Interviewer: The target is immunity protein Imm1 of a predicted polymorphic toxin system from Micromonospora pisi.

Target sequence: MSYVMTNPNMTDIPLADPEHGLTEFDEHIHLFMPFGGQGQSLWFSPEPGAEPELRVDIDIAADRAALNWLADDTYAVELPPGPPIRVQWATDAPVVDVPGETARVSVDTARRAVRAYLSTGGRPGGLEWVAEEPDVGLD

Starting minibinder: SPAIFRYLSEEEQREWDRLMIEDGALSPGEVEMFAQVAELVKNEEQAEELLALLERWVARRKALQ

Modelled complex:
């Protein structure tokens, strides 16, 4: 079985190993920067057709990402809360507005977390994970 | 015809169609990504840049097969 990375266009990209997964991650978050892209939303799952386990919403200019473990809807924490980030993979593509309360890691930390997920199949270690407060109107 | 074609030569238009349709190297989602960006192209420089990116991406996919 191979892990799969999925993007907003529902492109399922099988990942042969963690290093291939990081290459795909790096390529996708920068792919359309010449065309107004400033980041990407990516989902990682344990096999084709499976429910995603890890979601990453990345804003390159802000050097911020929301790193979401989907099974229990927790978010990784590294940095203090900041302004909301706007994630858009190309000019005129749909914008994902991400609350500053959830966008709490750097892009480098998100990258390391993706490597950890692809290496272990579990929620990335070495990070604090917190639940989003329900019903606060920030979604 | 795609909006990008107004900025590409006939030879480049055929290469674009080959890479997007005939080659089979790209998944349907990848085809959709490139088609969406192709609608954003506004000049020859951007069109050439996108075609070059598409060529590189297809080559990378074939190398992984």
């Amino acid at each position: 079985m191979s892990y799969v990375m999925t993007n907003p266009n529902m492109t399922d990209i099988p990942l042969a190993d963690p290093e291939h997964g990081l290459t795909e991650f790096d390529e996708h978050i920068h792919l359309f920067m010449p065309f107004g892209g400033q980041g990407q939303s990516l989902w990682f799952s344990p096999e084709p057709g499976a429910e995603p386990e890890l979601r990453v919403d990345i804003d390159i200019a802000a050097d911020r990402a929301a790193l979401n473990w989907l099974a229990d809807d927790t978010y990784a924490v590294e940095l203090p809360p900041g302004p909301p980030i706007r994630v858009q993979w190309a000019t005129d593509a749909p914008v994902v507005d991400v609350p500053g309360e959830t966008a709490r890691v750097s892009v480098d930390t998100a990258r390391r977390a993706v490597r950890a997920y692809l290496s272990t199949g579990g929620r990335p270690g070495g990070l604090e994970w917190v639940a989003e407060e329900p019903d606060v109107g920030l979604d | 015809s795609p909006a990008i074609f107004r900025y590409l030569s006939e030879e480049e238009q055929r290469e674009w169609d080959r890479l997007m349709i005939e080659d089979g190297a790209l998944s349907p989602g990848e085809v959709e990504m490139f088609a969406q960006v192709a609608e954003l192209v506004k000049n020859e420089e951007q069109a050439e840049e996108l075609l070059a990116l598409l060529e590189r991406w297809v080559a990378r996919r074939k190398a992984l097969q």

Every complex here is a computed model, and every binding outcome a prediction rather than a measurement.

What happens when the binder takes V37L, L53S and R61Y?

Designer: In the binder's third helix, V37 rests against target F32, F35 and W89. In its fourth, L53 touches target L31 and F32, and R61 forms a salt bridge with target E24. The mutant is inferior by the score and has no reliable pose. Disturbed hydrophobic packing and a lost charge pair could both contribute.

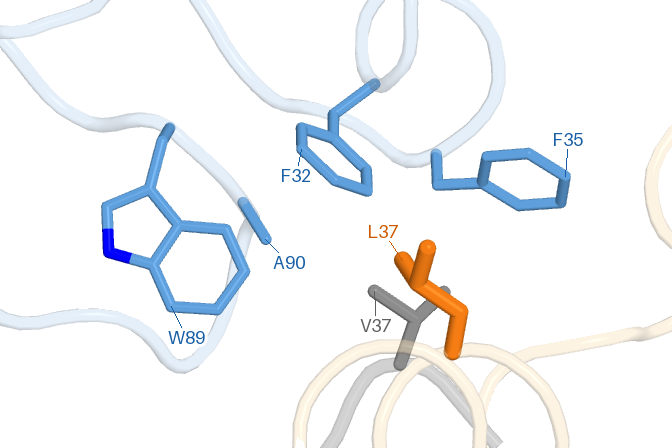
V37L beside target F32, F35, W89 and A90, with the old side chain gray, the new one orange and target residues blue. Only one of the repeated predictions is pictured each time, with dashes for its possible hydrogen bonds; the description keeps to bonds found in a majority of the models.

Interviewer: What about F34N with L40F?

Designer: F34 leans on target F32, and L40 on target T91 and D92. By the model, this mutant is less likely to bind than the start. Its placement is uncertain, but asparagine may give up useful nonpolar surface, or phenylalanine may crowd the target loop.

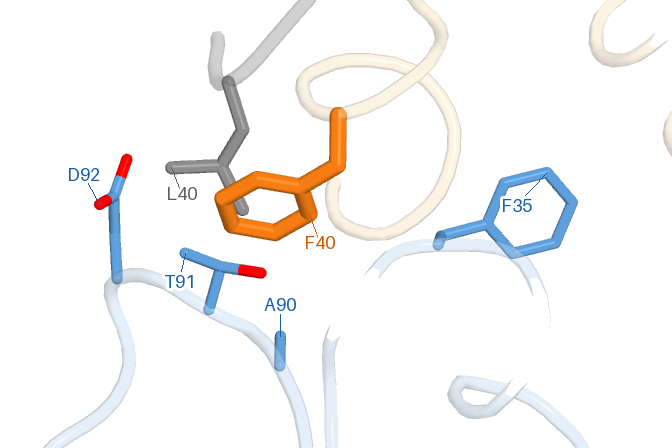
L40F near target F35, A90, T91 and D92.

Interviewer: And V37Y with L50Q?

Designer: V37 and L50 both touch target F35, with V37 also reaching F32 and W89. The pair is inferior by the score, without a dependable pose. Tyrosine may be too large for this aromatic patch, and glutamine too polar.

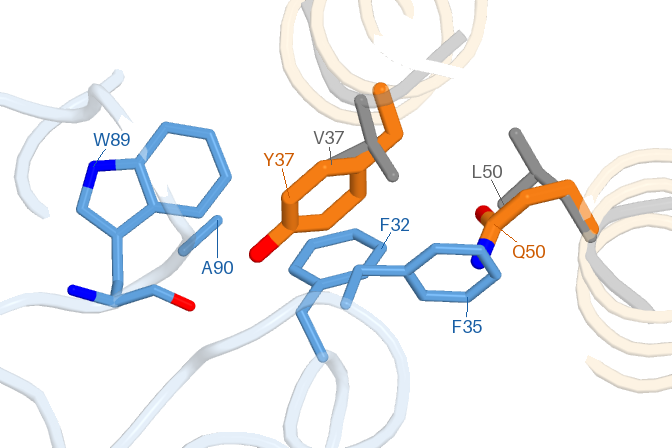
V37Y and L50Q overlaid on the earlier pose, with target F32, F35, W89 and A90.

Interviewer: How do E49F and L50I fare?

Designer: E49 lies against target P34, and L50 against target F35. The mutant is about level by the score, so the start remains the current lead. Both replacements keep those partners, suggesting some tolerance here, although binder M33 and F34 lose target F32, and binder L53 loses target L31.

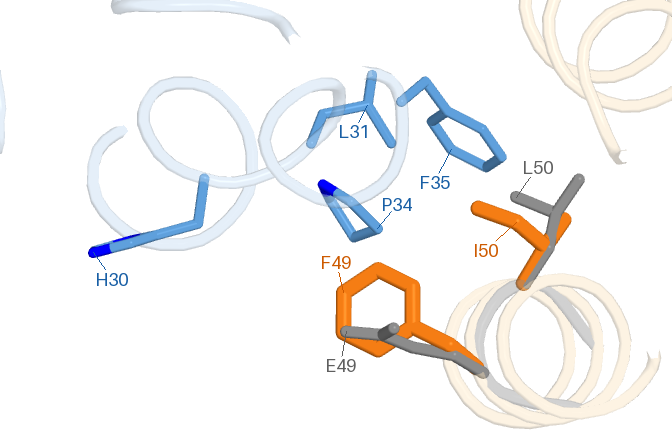
E49F and L50I with target H30, L31, P34 and F35, the old binder overlaid on the new pose.

Interviewer: What comes of Q46M, L53I and L64H?

Designer: Q46 only grazes target F35, L53 contacts target L31 and F32, and L64 brushes target H20 and E24. The model rates this mutant more likely to bind, and it becomes the current lead. M46 now rests on target F35, H64 meets target H20, and I53 keeps L31. Binder R60 also gains packing against target E27. Closer contact at both ends of the fourth helix may explain the gain, though no mutation is isolated.

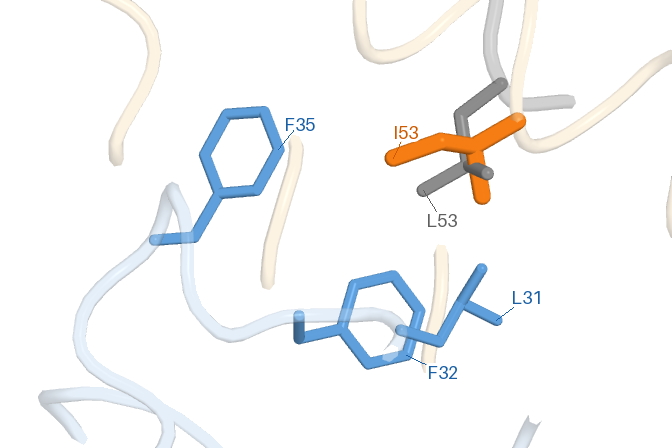
L53I beside target L31, F32 and F35.

Interviewer: From that lead, what do E30N, R60H and H64N do?

Designer: E30 touches target T11, R60 pairs with target E24 and E27, and H64 sits against target H20. The result is far inferior by the score, and no convincing pose emerges. Histidine is shorter than arginine and mostly neutral, so it probably serves those two glutamates poorly.

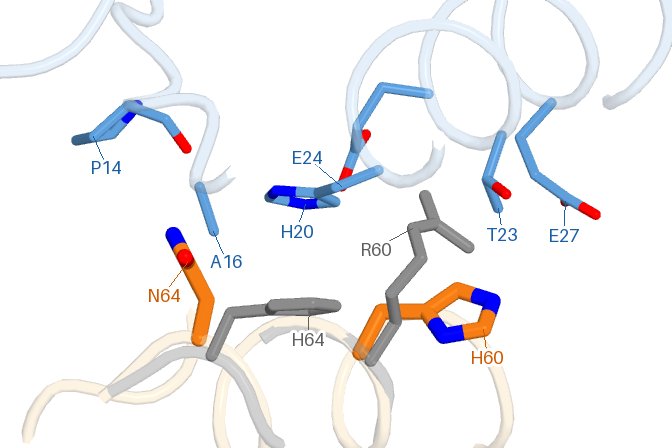
R60H and H64N overlaid on the earlier pose, with target P14, A16, H20, T23, E24 and E27.

Interviewer: And L40T with R61W?

Designer: L40 contacts target T91, while R61 lies along target I13 and pairs with E24. Binding is less likely, by the model. T40 merely skims target F35, and W61 finds no lasting partner. The likely cost is losing both leucine's reach and arginine's charge.

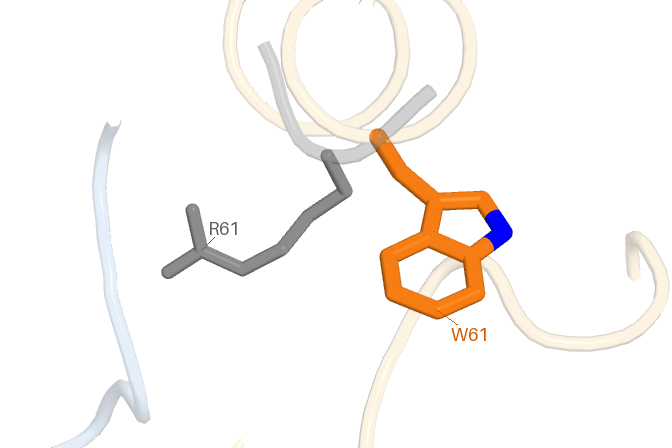
R61W, the old binder overlaid on the new pose, with no target residue close enough to draw.

Interviewer: What about Q36L and L40K?

Designer: Q36 rests on target W89, and L40 on target T91. This mutant is inferior by the score, even though L36 keeps W89 and K40 forms a salt bridge with target D92. Perhaps the new charge pair doesn't repay the loss of leucine's nonpolar packing.

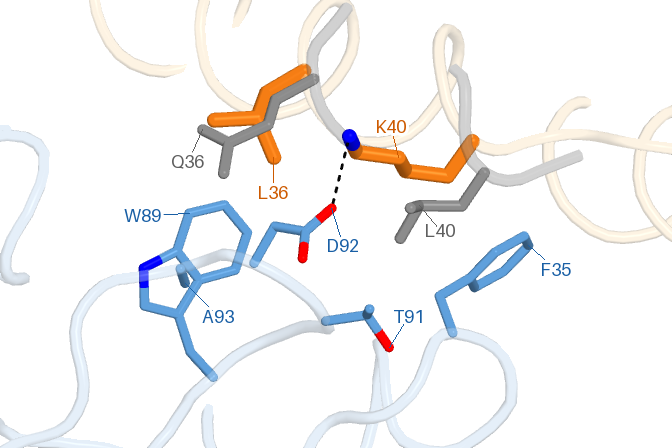
L40K and Q36L near target F35, W89, T91, D92 and A93.

Interviewer: Suppose the mutations are M33F and Q36F.

Designer: M33 contacts target F32 and W89, and Q36 shares that tryptophan. The model finds this mutant far less likely to bind and cannot place it reliably. Two rigid rings may not fit where flexible chains can bend around the target's aromatics.

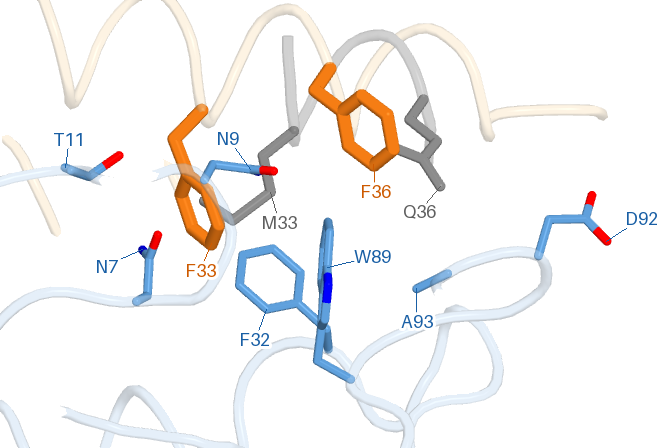
M33F and Q36F with target N7, N9, T11, F32, W89, D92 and A93.

Interviewer: How about M33K, R56K and R61T?

Designer: M33 touches target F32 and W89, R56 pairs with target E27, and R61 engages target I13 and E24. By the score, the combination is inferior. K33 leaves F32, hydrogen-bonds to the backbone of target P8 and touches M10 and W89, while binder E30 gains contacts along target N9 to T11. K56 keeps its salt bridge, but T61 touches target T11 instead of pairing with E24, and binder H64 loses target H20. The new contacts apparently don't offset those losses.

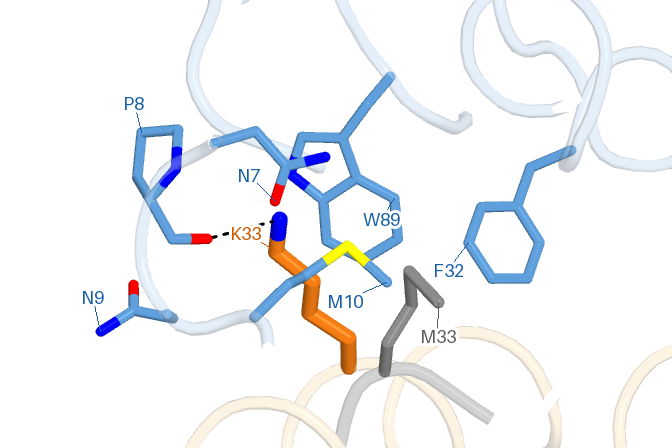
M33K among target N7, P8, N9, M10, F32 and W89.

Interviewer: And I53L with R61E?

Designer: I53 sits on target L31, and R61 contacts target I13 and E24. This mutant is far inferior by the score, with no trustworthy pose. Leucine simply restores the starting residue, so I suspect mainly repulsion between the new glutamate and target E24, although the reversion may also matter.

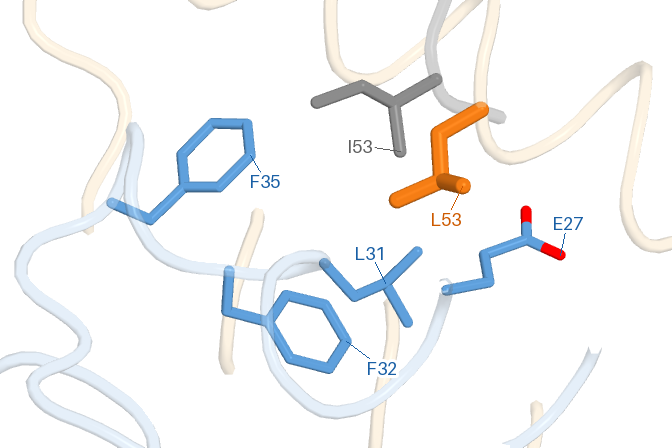
I53L beside target E27, L31, F32 and F35.

Interviewer: What do M33V, Q36W and V41D give?

Designer: M33 and Q36 share target W89, M33 also meets F32, and the binder's loop residue V41 brushes target F35. Binding becomes far less likely, by the model, and the pose is unresolved. Valine may be too short, tryptophan too bulky, and aspartate poorly suited to a hydrophobic neighbor.

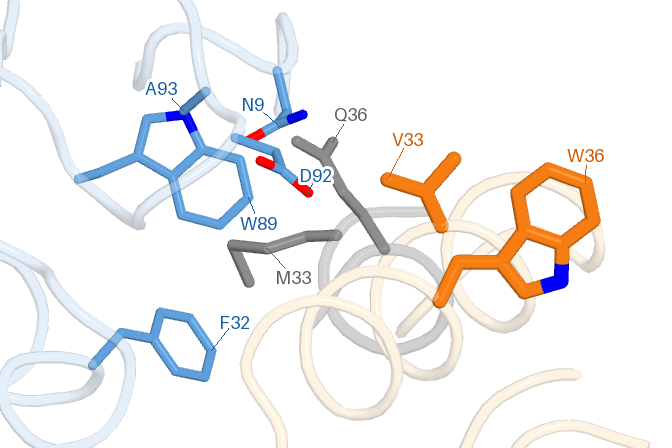
M33V and Q36W overlaid on the earlier pose, with target N9, F32, W89, D92 and A93.

Interviewer: What about Q36K with M46Q?

Designer: Q36 lies against target W89, and M46 against target F35. The mutant is superior by the score and becomes the current lead. The restored Q46 touches F35 and hydrogen-bonds to the backbone of target P34, while K36 only grazes target W89 and D92. Binder V41 and I53 also close onto F35, and binder F34 trades target F32 for L31. Binder V37 loses W89, and R60 loses its salt bridge to target E27. A snugger fit around F35 plausibly outweighs those losses.

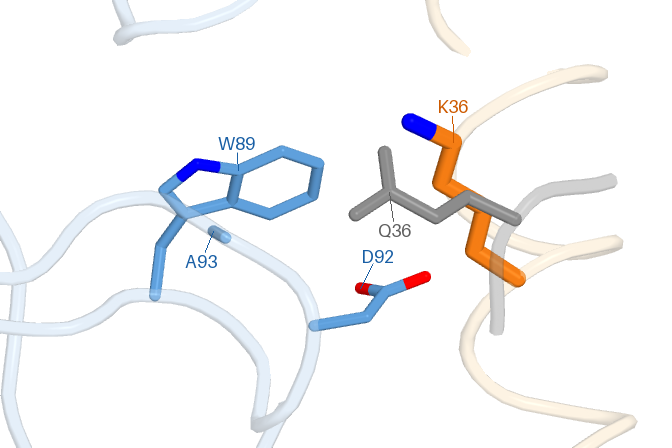
Q36K near target W89, D92 and A93.

Interviewer: How does that lead respond to S27H and R56Y?

Designer: S27, in a binder loop, has slight contact with target T11, and R56 pairs with target E27. The mutant is far less likely to bind, by the model, and has no clear placement. Tyrosine removes a complementary charge, and histidine may crowd the target near T11.

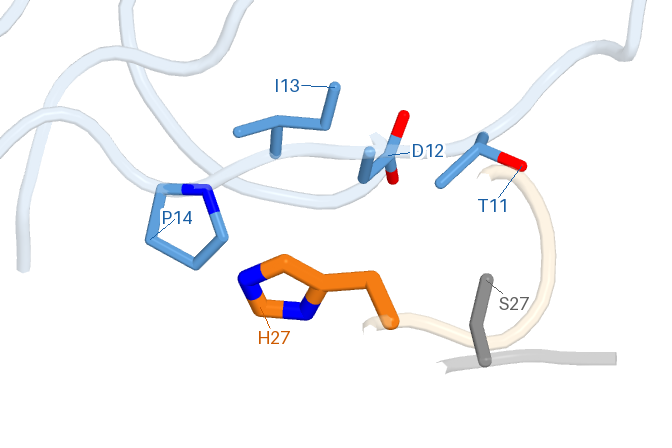
S27H beside target T11, D12, I13 and P14.

Interviewer: And E32K, L40K and H64L?

Designer: E32 has no regular target partner, L40 now rests on target F35, and H64 on target H20. By the score this is far inferior, with no credible pose. Putting a charge beside F35 and removing the histidine that meets H20 are both possible causes.

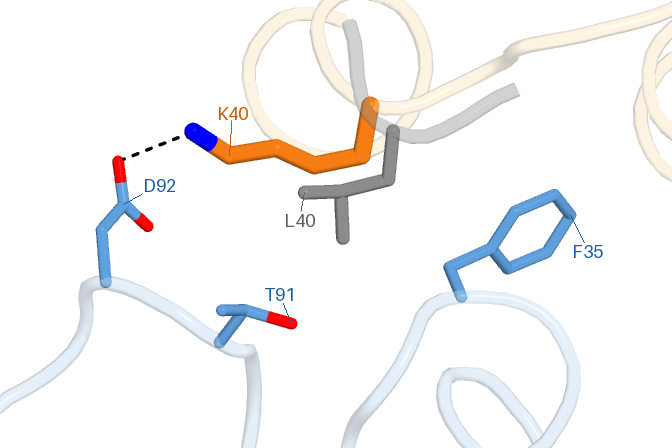
L40K near target F35, T91 and D92.

Interviewer: What happens with E30D and V37I?

Designer: E30 just brushes target T11, while V37 contacts target F32 and F35. This mutant is more likely to bind, by the model, and takes over as the current lead. D30 stays marginal, but I37 keeps both phenylalanines and adds target L31, which binder F34 lets go. Isoleucine retains valine's branching near the backbone and adds one carbon, so it may fill this space better than leucine or tyrosine. D30 could still contribute.

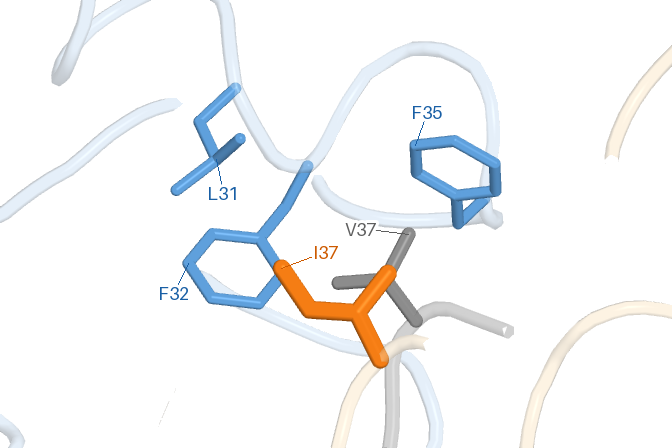
V37I beside target L31, F32 and F35.

Interviewer: How about E49I and I53A?

Designer: E49 touches target P34, and I53 touches target L31 and F35. The model finds binding about equally likely, so the current lead stays. A53 scarcely reaches L31, but I49 covers both P34 and F35, binder F34 regains L31, and binder K36 settles against target W89. These gains may balance the smaller side chain.

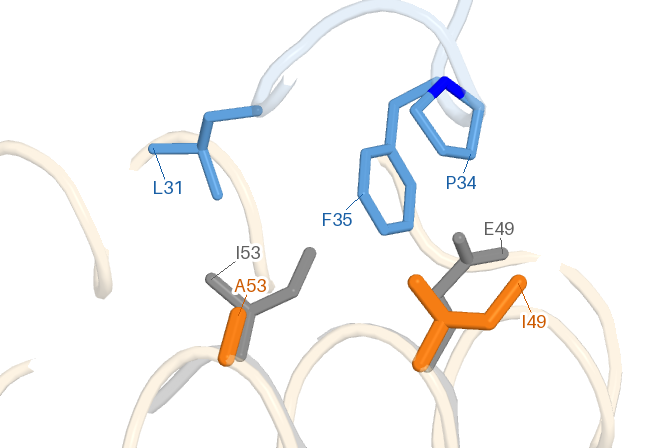
E49I and I53A with target L31, P34 and F35.

Interviewer: And L50Y with R56M?

Designer: L50 leans on target F35, and R56 pairs with target E27. The mutant comes out inferior by the score. Y50 keeps F35, but M56 has no stable partner. Binder G29 loses its hydrogen bond to target N9, and I53 and R60 lose packing on target L31 and E24, respectively. In return, binder R60 pairs with E27, K36 pairs with target D92, and L40 meets target F32, seemingly too little to compensate.

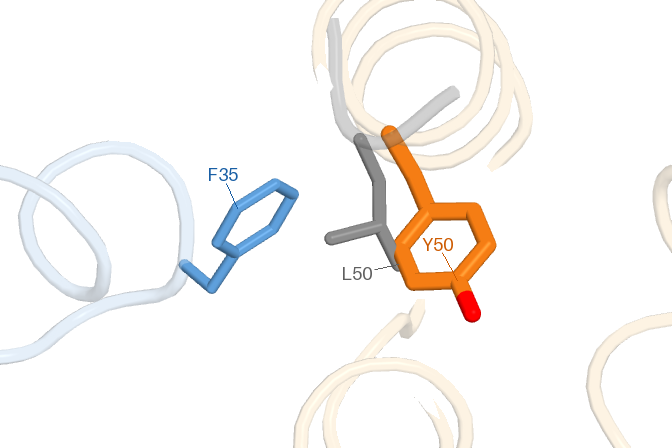
L50Y beside target F35.

Interviewer: Which design is best overall?

Designer: The one carrying E30D, Q36K, V37I, L53I and L64H. It is far superior to the start by the score, and its interface is predicted with confidence.

Final sequence: SPAIFRYLSEEEQREWDRLMIEDGALSPGDVEMFAKIAELVKNEEQAEELLAILERWVARRKAHQ

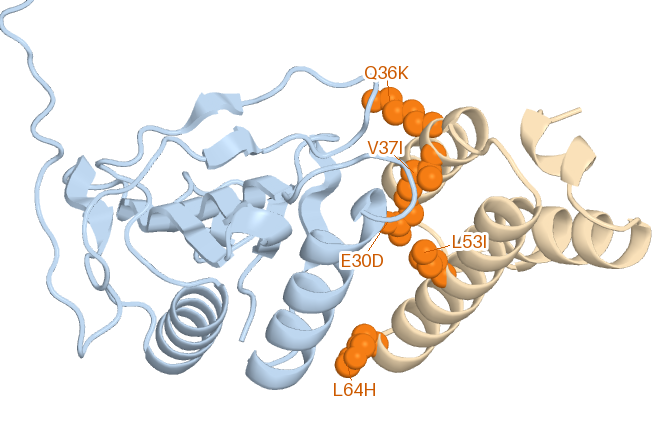
The final complex, with the target pale blue, the binder pale orange and side chains that differ from the start as orange spheres.

Interviewer: What does this target want from a binder?

Designer: The predictions favor aliphatic side chains over target L31, F32 and F35: flexible methionine at binder position 33 and isoleucine at 37, supported by V41, L50 and I53. Around that patch, binder Q46 hydrogen-bonds to the backbone of target P34, and the backbone of binder G29 to target N9. Binder W57 lies across target E27, H28 and L31, and H64 meets target H20. The predictions also favor arginines at binder positions 56, 60 and 61, facing target E24 and E27.

Because the mutations come in groups, the individual warnings are inferences. Binder position 49 appears tolerant, but the predictions argue against replacing M33 or L40, putting large rings at 36 or 37, and giving up those arginines, especially for a negative charge opposite target E24.